Interviewer: The binder, an antibody Fv, covers a patch of helices and adjoining loops on a barstar (barnase inhibitor) domain-containing protein.

The target reads: MTELRVDLRGRRIETMKDFWDALDEPCGLPGWFGRNLDAWSDTIDTRGISEVIDSHDTLVIHVDARGLFAGNGWEARLLAETFDGDVNRLCVHPVA

The starting antibody reads: VH: EVQLVESGGGLVQPGGSLRLSCAASGFTLEDNLMNWVRQAPGKGLEWVGQIASLDGQITTHYAESVKGRFTISRDDSKNSLYLQMNSLKTEDTAVYYCARLHPTNDDPRAYWGQGTTVTVSS VL: DIVMTQTPLSLSVTPGQPASISCKSSQSIVFQTEYTLLNWVLQKPGQSPQRLIYELSIRDSGVPDRFSGSGSGTDFTLKISRVEAEDVGVYYCMQDLRLVTFGQGTKLEIK

Co-folded model of the target and the binder:
């Protein structure tokens, strides 16, 4: 079992644009990646889009509970729904 | 001051169509996840569907009871929300509310319109 | 779908006495281990719904402190410590974790 660990803690992620920008390199996203939740679901669930993601059995992304993830706003909730919590996980960490 | 004002309700026969509007002021619909909620006479509140724009893309969801018959849309230039209702049934008779039910990180408040009445009857 | 089940469906209370309304969800409504996305909504006679409590226990601005929300697991409670005439109406619990679902409503009346 191999895990792709993408640790974004310490990054300033205020918007969905910032989130996509932070994922480009660590997730090996192609230049034509759609930068939307449907495209993201296709990439992590259906697969066949990122060689980096597809070369791992599981994906986990770590973020701080700040900016986009500071509370329970609807954007963060819709993003979190794309993760199944098993194969693909989003971990939101309290900040000190 | 925030306001949500629904309009477009009326009497329509089964199988007919009707388009409801919701004009928003005091906040931007584009930045929010918006809902339609209905209430049949003497009954409780029932969620109908929702619309949001996330990173420039529209996403919609519908209650099973209306899926395929109702369509939610938005005109951001008019700051207005719409509910297109097709193939109406008598059980669609209700007061229809547009509502902001979900917080943003900056604003936890909920907003409801006054409602508009749809009557589906022979 | 997450089903919300309220009890009782009707409640008649002498002014000044406490009232309690229960709500049960068919599954967890907790977001990110921290946020219980349980809301209480009041519809007074002839009015649009208005939210009283969000995130389990947080009162909206202007809501009297005689209203309190609490819960554990999938069981939630709205309490009114001393019912007043202005409290009459229908109370709904509502979850907003996965889409939106409402309980059946509890009609509160004054004896």
């Amino acid at each position: 079992m191999t895990e792709l660990r993408v640790d974004l803690r310490g990054r300033r992620i205020e918007t969905m644009k910032d989130f996509w920008d932070a994922l480009d390199e660590p997730c090996g996203l192609p230049g034509w990646f759609g930068r939307n939740l449907d495209a993201w679901s296709d990439t992590i669930d259906t697969r066949g889009i990122s060689e980096v993601i597809d070369s791992h059995d599981t994906l986990v992304i770590h973020v701080d509970a700040r900016g986009l993830f500071a509370g329970n706003g609807w954007e963060a909730r819709l993003l979190a729904e794309t993760f199944d919590g098993d194969v693909n996980r989003l971990c939101v960490h309290p900040v000190a | 001051e925030v306001q949500l004002v629904e309009s477009g309700g009326g009497l329509v026969q089964p199988g007919g169509s009707l388009r409801l509007s919701c004009a928003a002021s005091g906040f931007t619909l584009e930045d929010n996840l918006m809902n339609w909620v209905r209430q049949a006479p003497g009954k409780g509140l029932e969620w109908v569907g929702q619309i949001a724009s996330l990173d420039g893309q529209i996403t919609t969801h519908y209650a099973e009871s209306v899926k395929g018959r109702f369509t939610i849309s938005r005109d951001d230039s008019k700051n207005s929300l719409y509910l297109q209702m097709n193939s109406l049934k008598t059980e669609d008779t209700a007061v229809y509310y547009c509502a902001r039910l979900h917080p943003t990180n900056d604003d936890p408040r909920a907003y409801w319109g006054q409602g508009t009445t749809v009557t589906v009857s022979s | 779908d997450i089903v919300m089940t309220q009890t009782p469906l009707s409640l008649s209370v002498t002014p000044g006495q406490p009232a309690s309304i229960s709500c049960k969800s068919s599954q967890s409504i907790v977001f990110q281990t921290e946020y219980t996305l349980l809301n209480w909504v009041l519809q007074k006679p002839g009015q649009s719904p208005q939210r009283l409590i969000y995130e389990l226990s947080i009162r909206d601005s202007g809501v009297p402190d005689r209203f309190s929300g609490s819960g554990s697991g999938t069981d939630f409670t709205l309490k009114i410590s001393r019912v007043e005439a202005e409290d009459v109406g229908v109370y709904y619990c509502m979850q907003d974790l996965r889409l939106v679902t409402f309980g059946q409503g509890t009609k509160l009346e004054i004896k």

How should we read the results?

Designer: Every structure and outcome here comes from a predictive model, with nothing measured. H: and L: mark the antibody's heavy and light chains, each numbered sequentially, and target residues have no prefix. Each mutant is compared with the parent sequence, the best design so far.

Interviewer: What does tyrosine in place of L:Leu37 do?

Designer: It is expected to hurt. This CDR-L1 leucine rests against Asn72 and Arg77, where a larger ring may not fit. The mutant has no reliable pose, so its contacts are unknown.

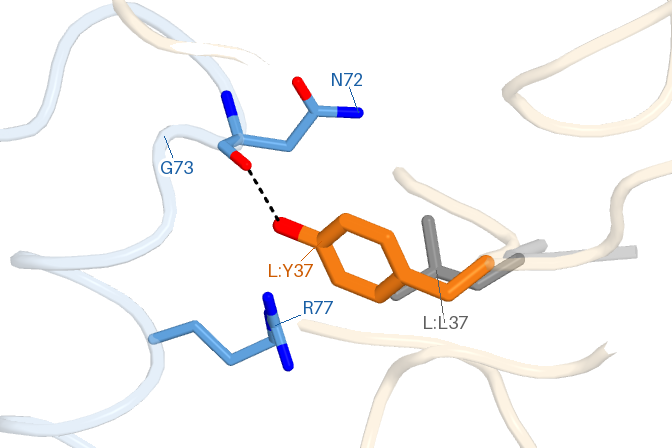
Tyrosine (orange) in place of L:Leu37 (gray), with target residues Asn72, Gly73 and Arg77 in blue. Only one of the repeated predictions is pictured each time, with dashes for its possible hydrogen bonds; the text counts only contacts that most of the models share.

Interviewer: And valine in place of L:Gln32, in the same loop?

Designer: Predicted affinity falls. Glutamine reaches Val92 on a target strand. The shorter, branched valine may not, though its placement is uncertain.

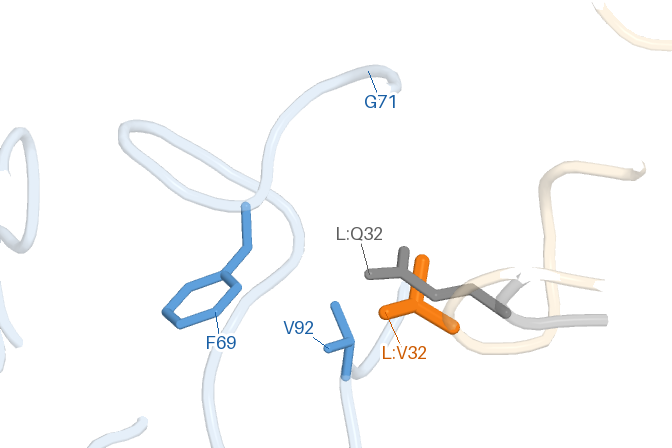
Valine in place of L:Gln32, with Phe69, Gly71 and Val92.

Interviewer: Glutamate in place of H:Asp31, in CDR-H1?

Designer: The prediction is about level, so aspartate stays. It only grazes Trp74, while glutamate hydrogen-bonds to that residue through its backbone, with no evident benefit.

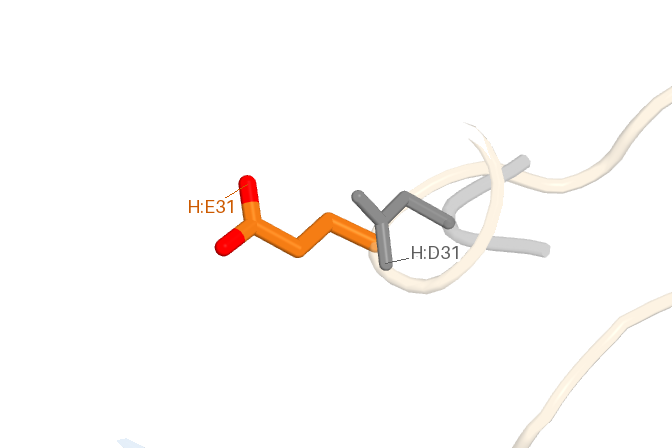
Glutamate in place of H:Asp31, with no target residue near enough to draw.

Interviewer: What about tryptophan in place of H:Asp55, in CDR-H2?

Designer: The calculation disfavors it. Aspartate lies against Met16 and Trp20 and hydrogen-bonds to the latter. Tryptophan lacks those acceptor oxygens, a plausible cost, but the modelled complex is unreliable.

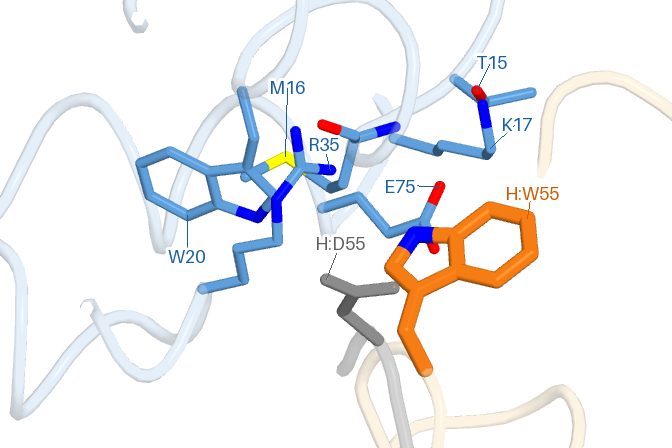
Tryptophan in place of H:Asp55, with Met16, Trp20 and Arg35.

Interviewer: Isoleucine in place of H:Leu33, in CDR-H1?

Designer: It is inferior by the score. Leucine meets Trp74 and Leu78, whereas its isomer yields no dependable pose. Shape appears to matter beyond hydrophobicity.

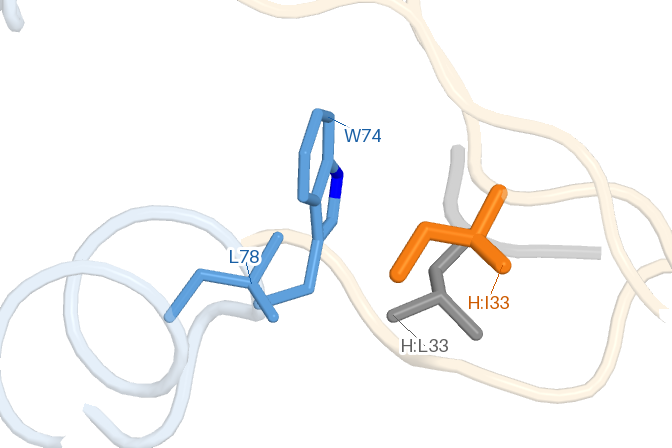
Isoleucine in place of H:Leu33, with Trp74 and Leu78.

Interviewer: Methionine in place of H:Asn32, together with tyrosine in place of H:Leu54?

Designer: The pair is expected to hurt. Asparagine only brushes Trp74, but the CDR-H2 leucine nestles among Met16, Leu37, Trp74, Glu75 and Leu78. Tyrosine might crowd them, although the structure is uncertain and neither mutation can be blamed alone.

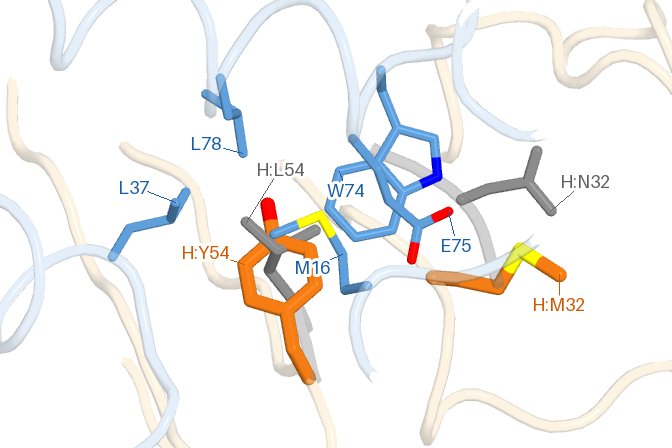
Tyrosine in place of H:Leu54 and methionine in place of H:Asn32, with Met16, Leu37 and Trp74.

Interviewer: How does tyrosine in place of H:Asp55 fare?

Designer: Predicted affinity drops, and no trustworthy pose emerges. As with tryptophan, a bulky ring seems a poor substitute for the small carboxylate bonded to Trp20.

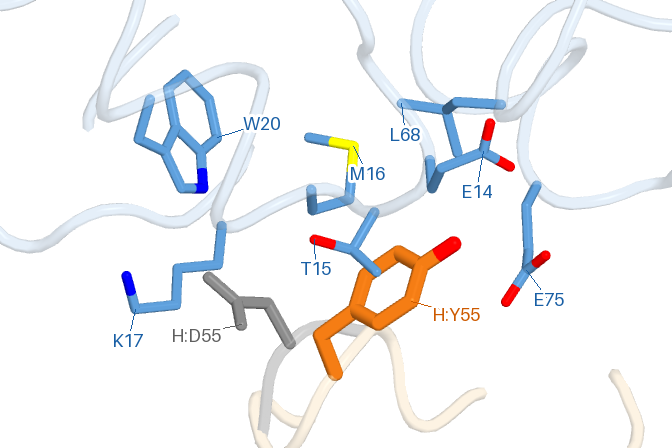
Tyrosine in place of H:Asp55, with Met16, Lys17 and Trp20.

Interviewer: Tyrosine in place of H:Thr104, with aspartate in place of L:Phe31?

Designer: This mutant is disfavored by the calculation. The CDR-H3 threonine hardly meets Trp74, while the CDR-L1 phenylalanine covers Asn72, Arg77 and Ala80. Losing that ring could matter, but the mutations are not separated and the new contacts are unclear.

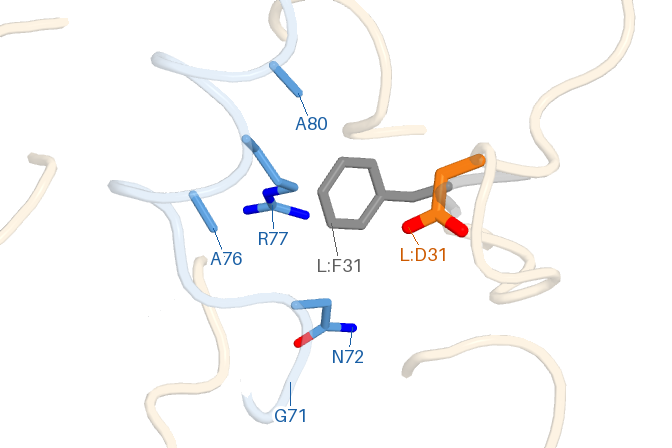
Aspartate in place of L:Phe31, overlaid on the parent's pose, with Asn72, Arg77 and Ala80.

Interviewer: Methionine in place of H:Leu54, plus serine in place of L:Glu55?

Designer: Predicted affinity hardly moves, and neither is kept. Flexible, nonpolar methionine retains leucine's neighbors, and serine in CDR-L2 hydrogen-bonds to Asn72 as glutamate does.

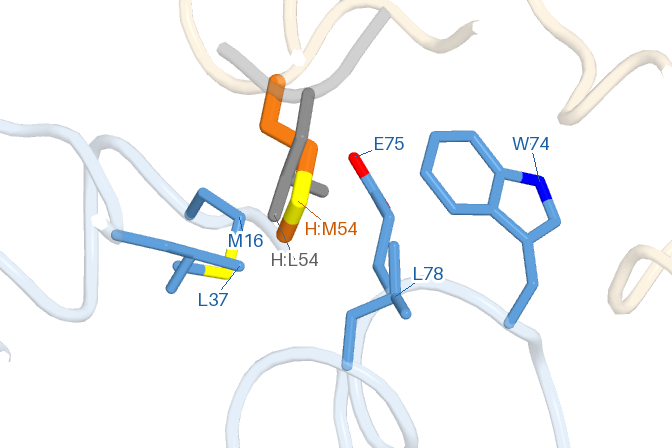
Methionine in place of H:Leu54, with Met16, Leu37, Trp74 and Leu78.

Interviewer: Glutamine in place of H:Asn32?

Designer: By the score, it is inferior. Asparagine's faint contact with Trp74 does not explain this, and the mutant cannot be placed with confidence.

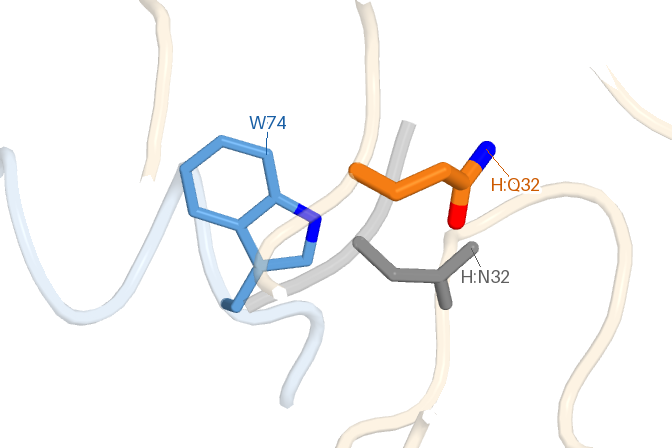
Glutamine in place of H:Asn32, with Trp74.

Interviewer: Isoleucine in place of H:His102 and lysine in place of H:Asn105, both in CDR-H3?

Designer: Predicted affinity rises sharply, and both enter the parent sequence. Histidine only skims Trp74 and Arg77, whereas isoleucine packs against both, plausibly suiting the indole ring and arginine's aliphatic stem. Lysine trades asparagine's hydrogen bond to the Gly67 backbone for packing there. Elsewhere, H:Asp55 gains contact with Asn36 and H:Leu33 loses Leu78. The credit belongs to the pair.

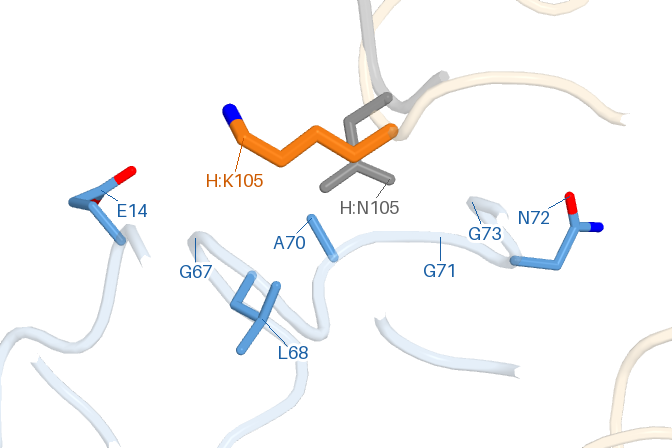
Lysine in place of H:Asn105, with Gly67, Leu68 and Ala70.

Interviewer: Tyrosine in place of H:Asn32, with histidine in place of L:Phe31?

Designer: Together they are expected to hurt badly. In the parent sequence, asparagine grazes Trp74 and phenylalanine spans Asn72, Ala76, Arg77 and Ala80. Smaller, more polar histidine may cover that patch poorly, but the pose is unresolved and either mutation could be responsible.

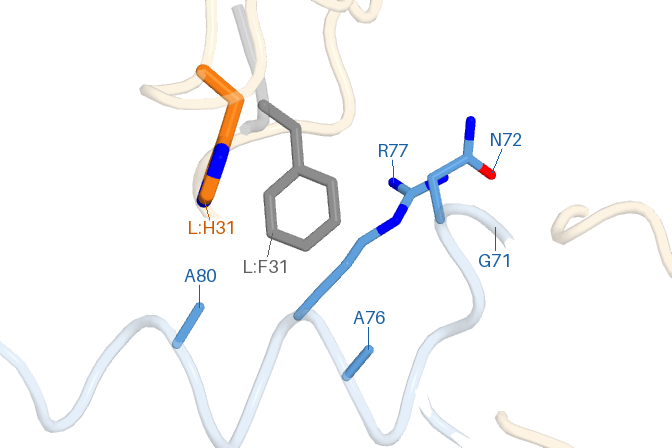
Histidine in place of L:Phe31, overlaid on the parent's pose, with Asn72, Ala76, Arg77 and Ala80.

Interviewer: Asparagine in place of L:Thr33?

Designer: It is roughly neutral by the score, so threonine remains. Neither residue makes lasting contact with the target from this CDR-L1 position.

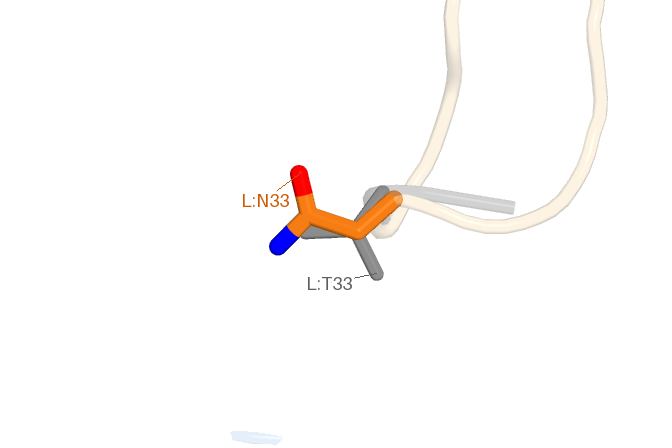
Asparagine in place of L:Thr33, with no target residue within drawing range.

Interviewer: What happens with valine in place of H:Leu33?

Designer: Predicted affinity falls steeply. Valine still meets Trp74, but packing is lost between H:Ile102 and Arg77 and between L:Gln32 and Val92. Like isoleucine, valine branches next to the backbone, which may unsettle the wider fit.

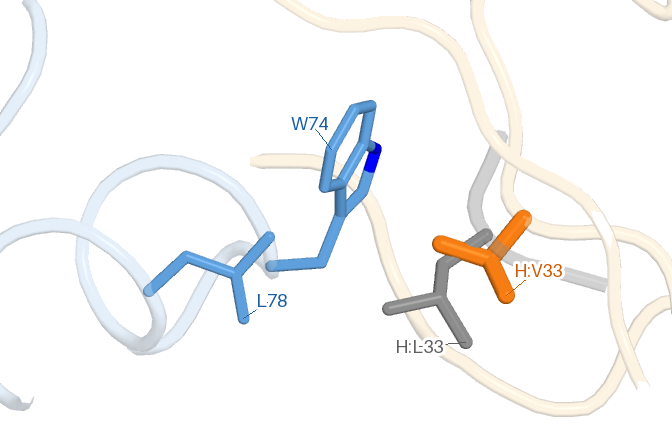
Valine in place of H:Leu33, with Trp74 and Leu78.

Interviewer: Isoleucine in place of H:Asp55?

Designer: The calculation strongly disfavors it. Aspartate now touches Arg35 and Asn36 besides bonding to Trp20, while isoleucine gives no credible pose. All the replacements tried suggest a need for a small hydrogen-bond acceptor.

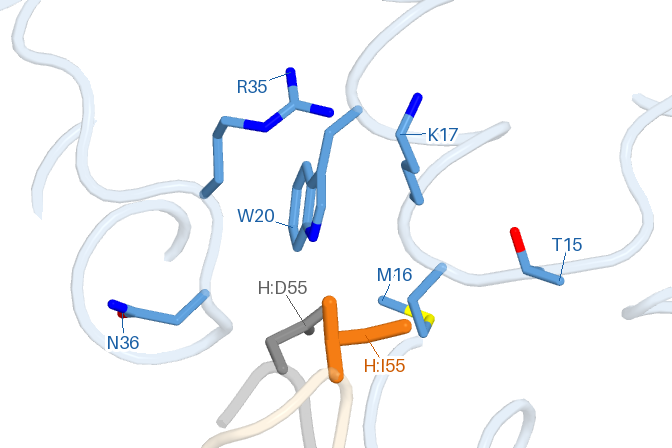
Isoleucine in place of H:Asp55, overlaid on the parent's pose, with Trp20, Arg35 and Asn36.

Interviewer: And leucine in place of H:Asn32?

Designer: It is far inferior by the score. Both residues barely reach Trp74, but other contacts shift. H:Lys105 and L:Tyr35 gain hydrogen bonds to the backbones of Glu14 and Gly71, respectively. Meanwhile, Trp74 loses its bond with the H:Asp31 backbone and its contact with H:Ala52, and H:Asp55 stops packing against Trp20. Asparagine may hold CDR-H1 in shape, which would fit the other mutants here.

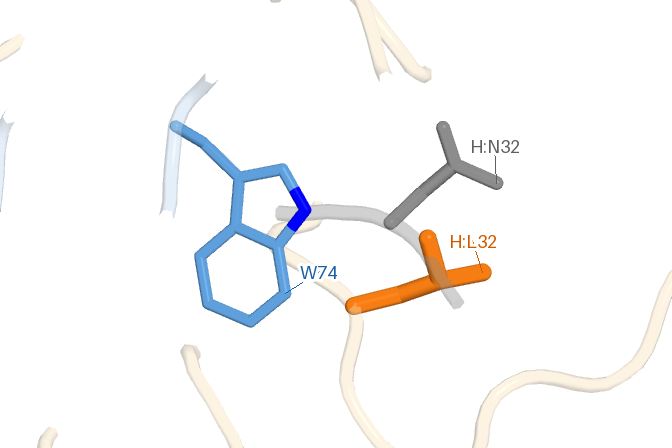
Leucine in place of H:Asn32, with Trp74.

Interviewer: Aspartate in place of H:Thr104?

Designer: It is expected to help, and joins the parent sequence. Threonine lightly touches Gly73 and Trp74. Aspartate sits near the like-charged Glu75, ordinarily a penalty, but neighboring H:Lys105 gains a salt bridge with Glu75 and packing on Leu68 and Ala70. Aspartate may help position that lysine, outweighing the contacts lost from L:Tyr35 to Gly71 and from L:Leu37 to Asn72.

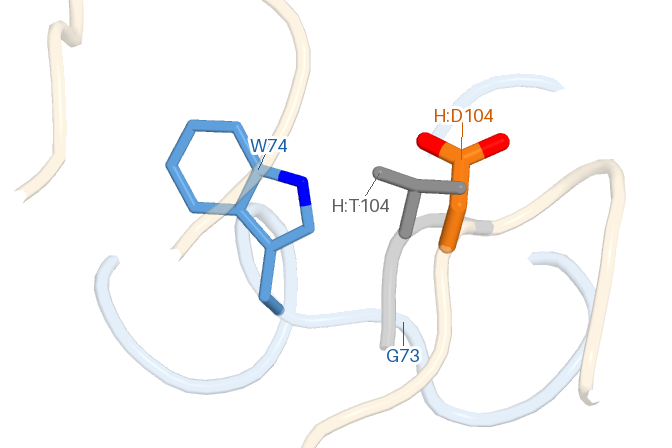
Aspartate in place of H:Thr104, with Gly73 and Trp74.

Interviewer: Tyrosine in place of H:Ala52, in CDR-H2?

Designer: Predicted affinity rises, and tyrosine is kept. Alanine contacts only Trp74, while the ring also reaches Leu78, probably filling spare room over this hydrophobic helix face. H:Lys105 also regains contact with Gly67.

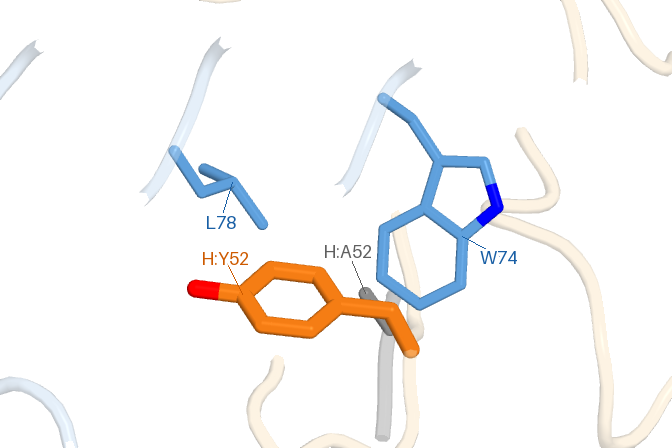
Tyrosine in place of H:Ala52, with Trp74 and Leu78.

Interviewer: Which design is best overall?

Designer: The one carrying H:Tyr52, H:Ile102, H:Asp104 and H:Lys105, with the light chain unchanged. It is far superior to the start by the score, and its interface is confidently modelled.

Its sequence reads: VH: EVQLVESGGGLVQPGGSLRLSCAASGFTLEDNLMNWVRQAPGKGLEWVGQIYSLDGQITTHYAESVKGRFTISRDDSKNSLYLQMNSLKTEDTAVYYCARLIPDKDDPRAYWGQGTTVTVSS VL: DIVMTQTPLSLSVTPGQPASISCKSSQSIVFQTEYTLLNWVLQKPGQSPQRLIYELSIRDSGVPDRFSGSGSGTDFTLKISRVEAEDVGVYYCMQDLRLVTFGQGTKLEIK

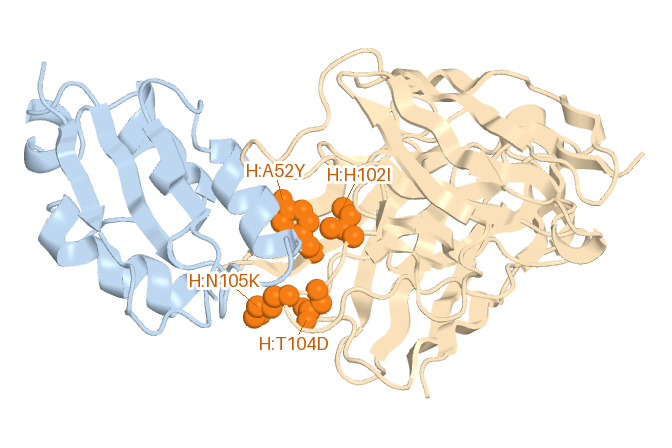
The final complex, with the target pale blue, the binder pale orange and the changed side chains as orange spheres.

Interviewer: What does this target want from a binder?

Designer: The predictions favor surrounding Trp74 with nonpolar and aromatic side chains from H:Leu33, H:Tyr52, H:Leu54 and H:Ile102, supported by backbone hydrogen bonds from H:Asp31 and H:Pro103. Arg77 takes packing from H:Ile102, L:Phe31 and L:Leu37, plus a salt bridge from L:Asp96. They also favor a small acceptor, H:Asp55, at Trp20, the reach of L:Gln32 toward Val92, and H:Asp104 alongside H:Lys105, whose positive charge meets Glu75.

They argue against beta-branched replacements for H:Leu33, bulky or hydrophobic ones for H:Asp55, and tyrosine in place of L:Leu37. They also favor leaving H:Asn32 alone, even though it scarcely touches the target.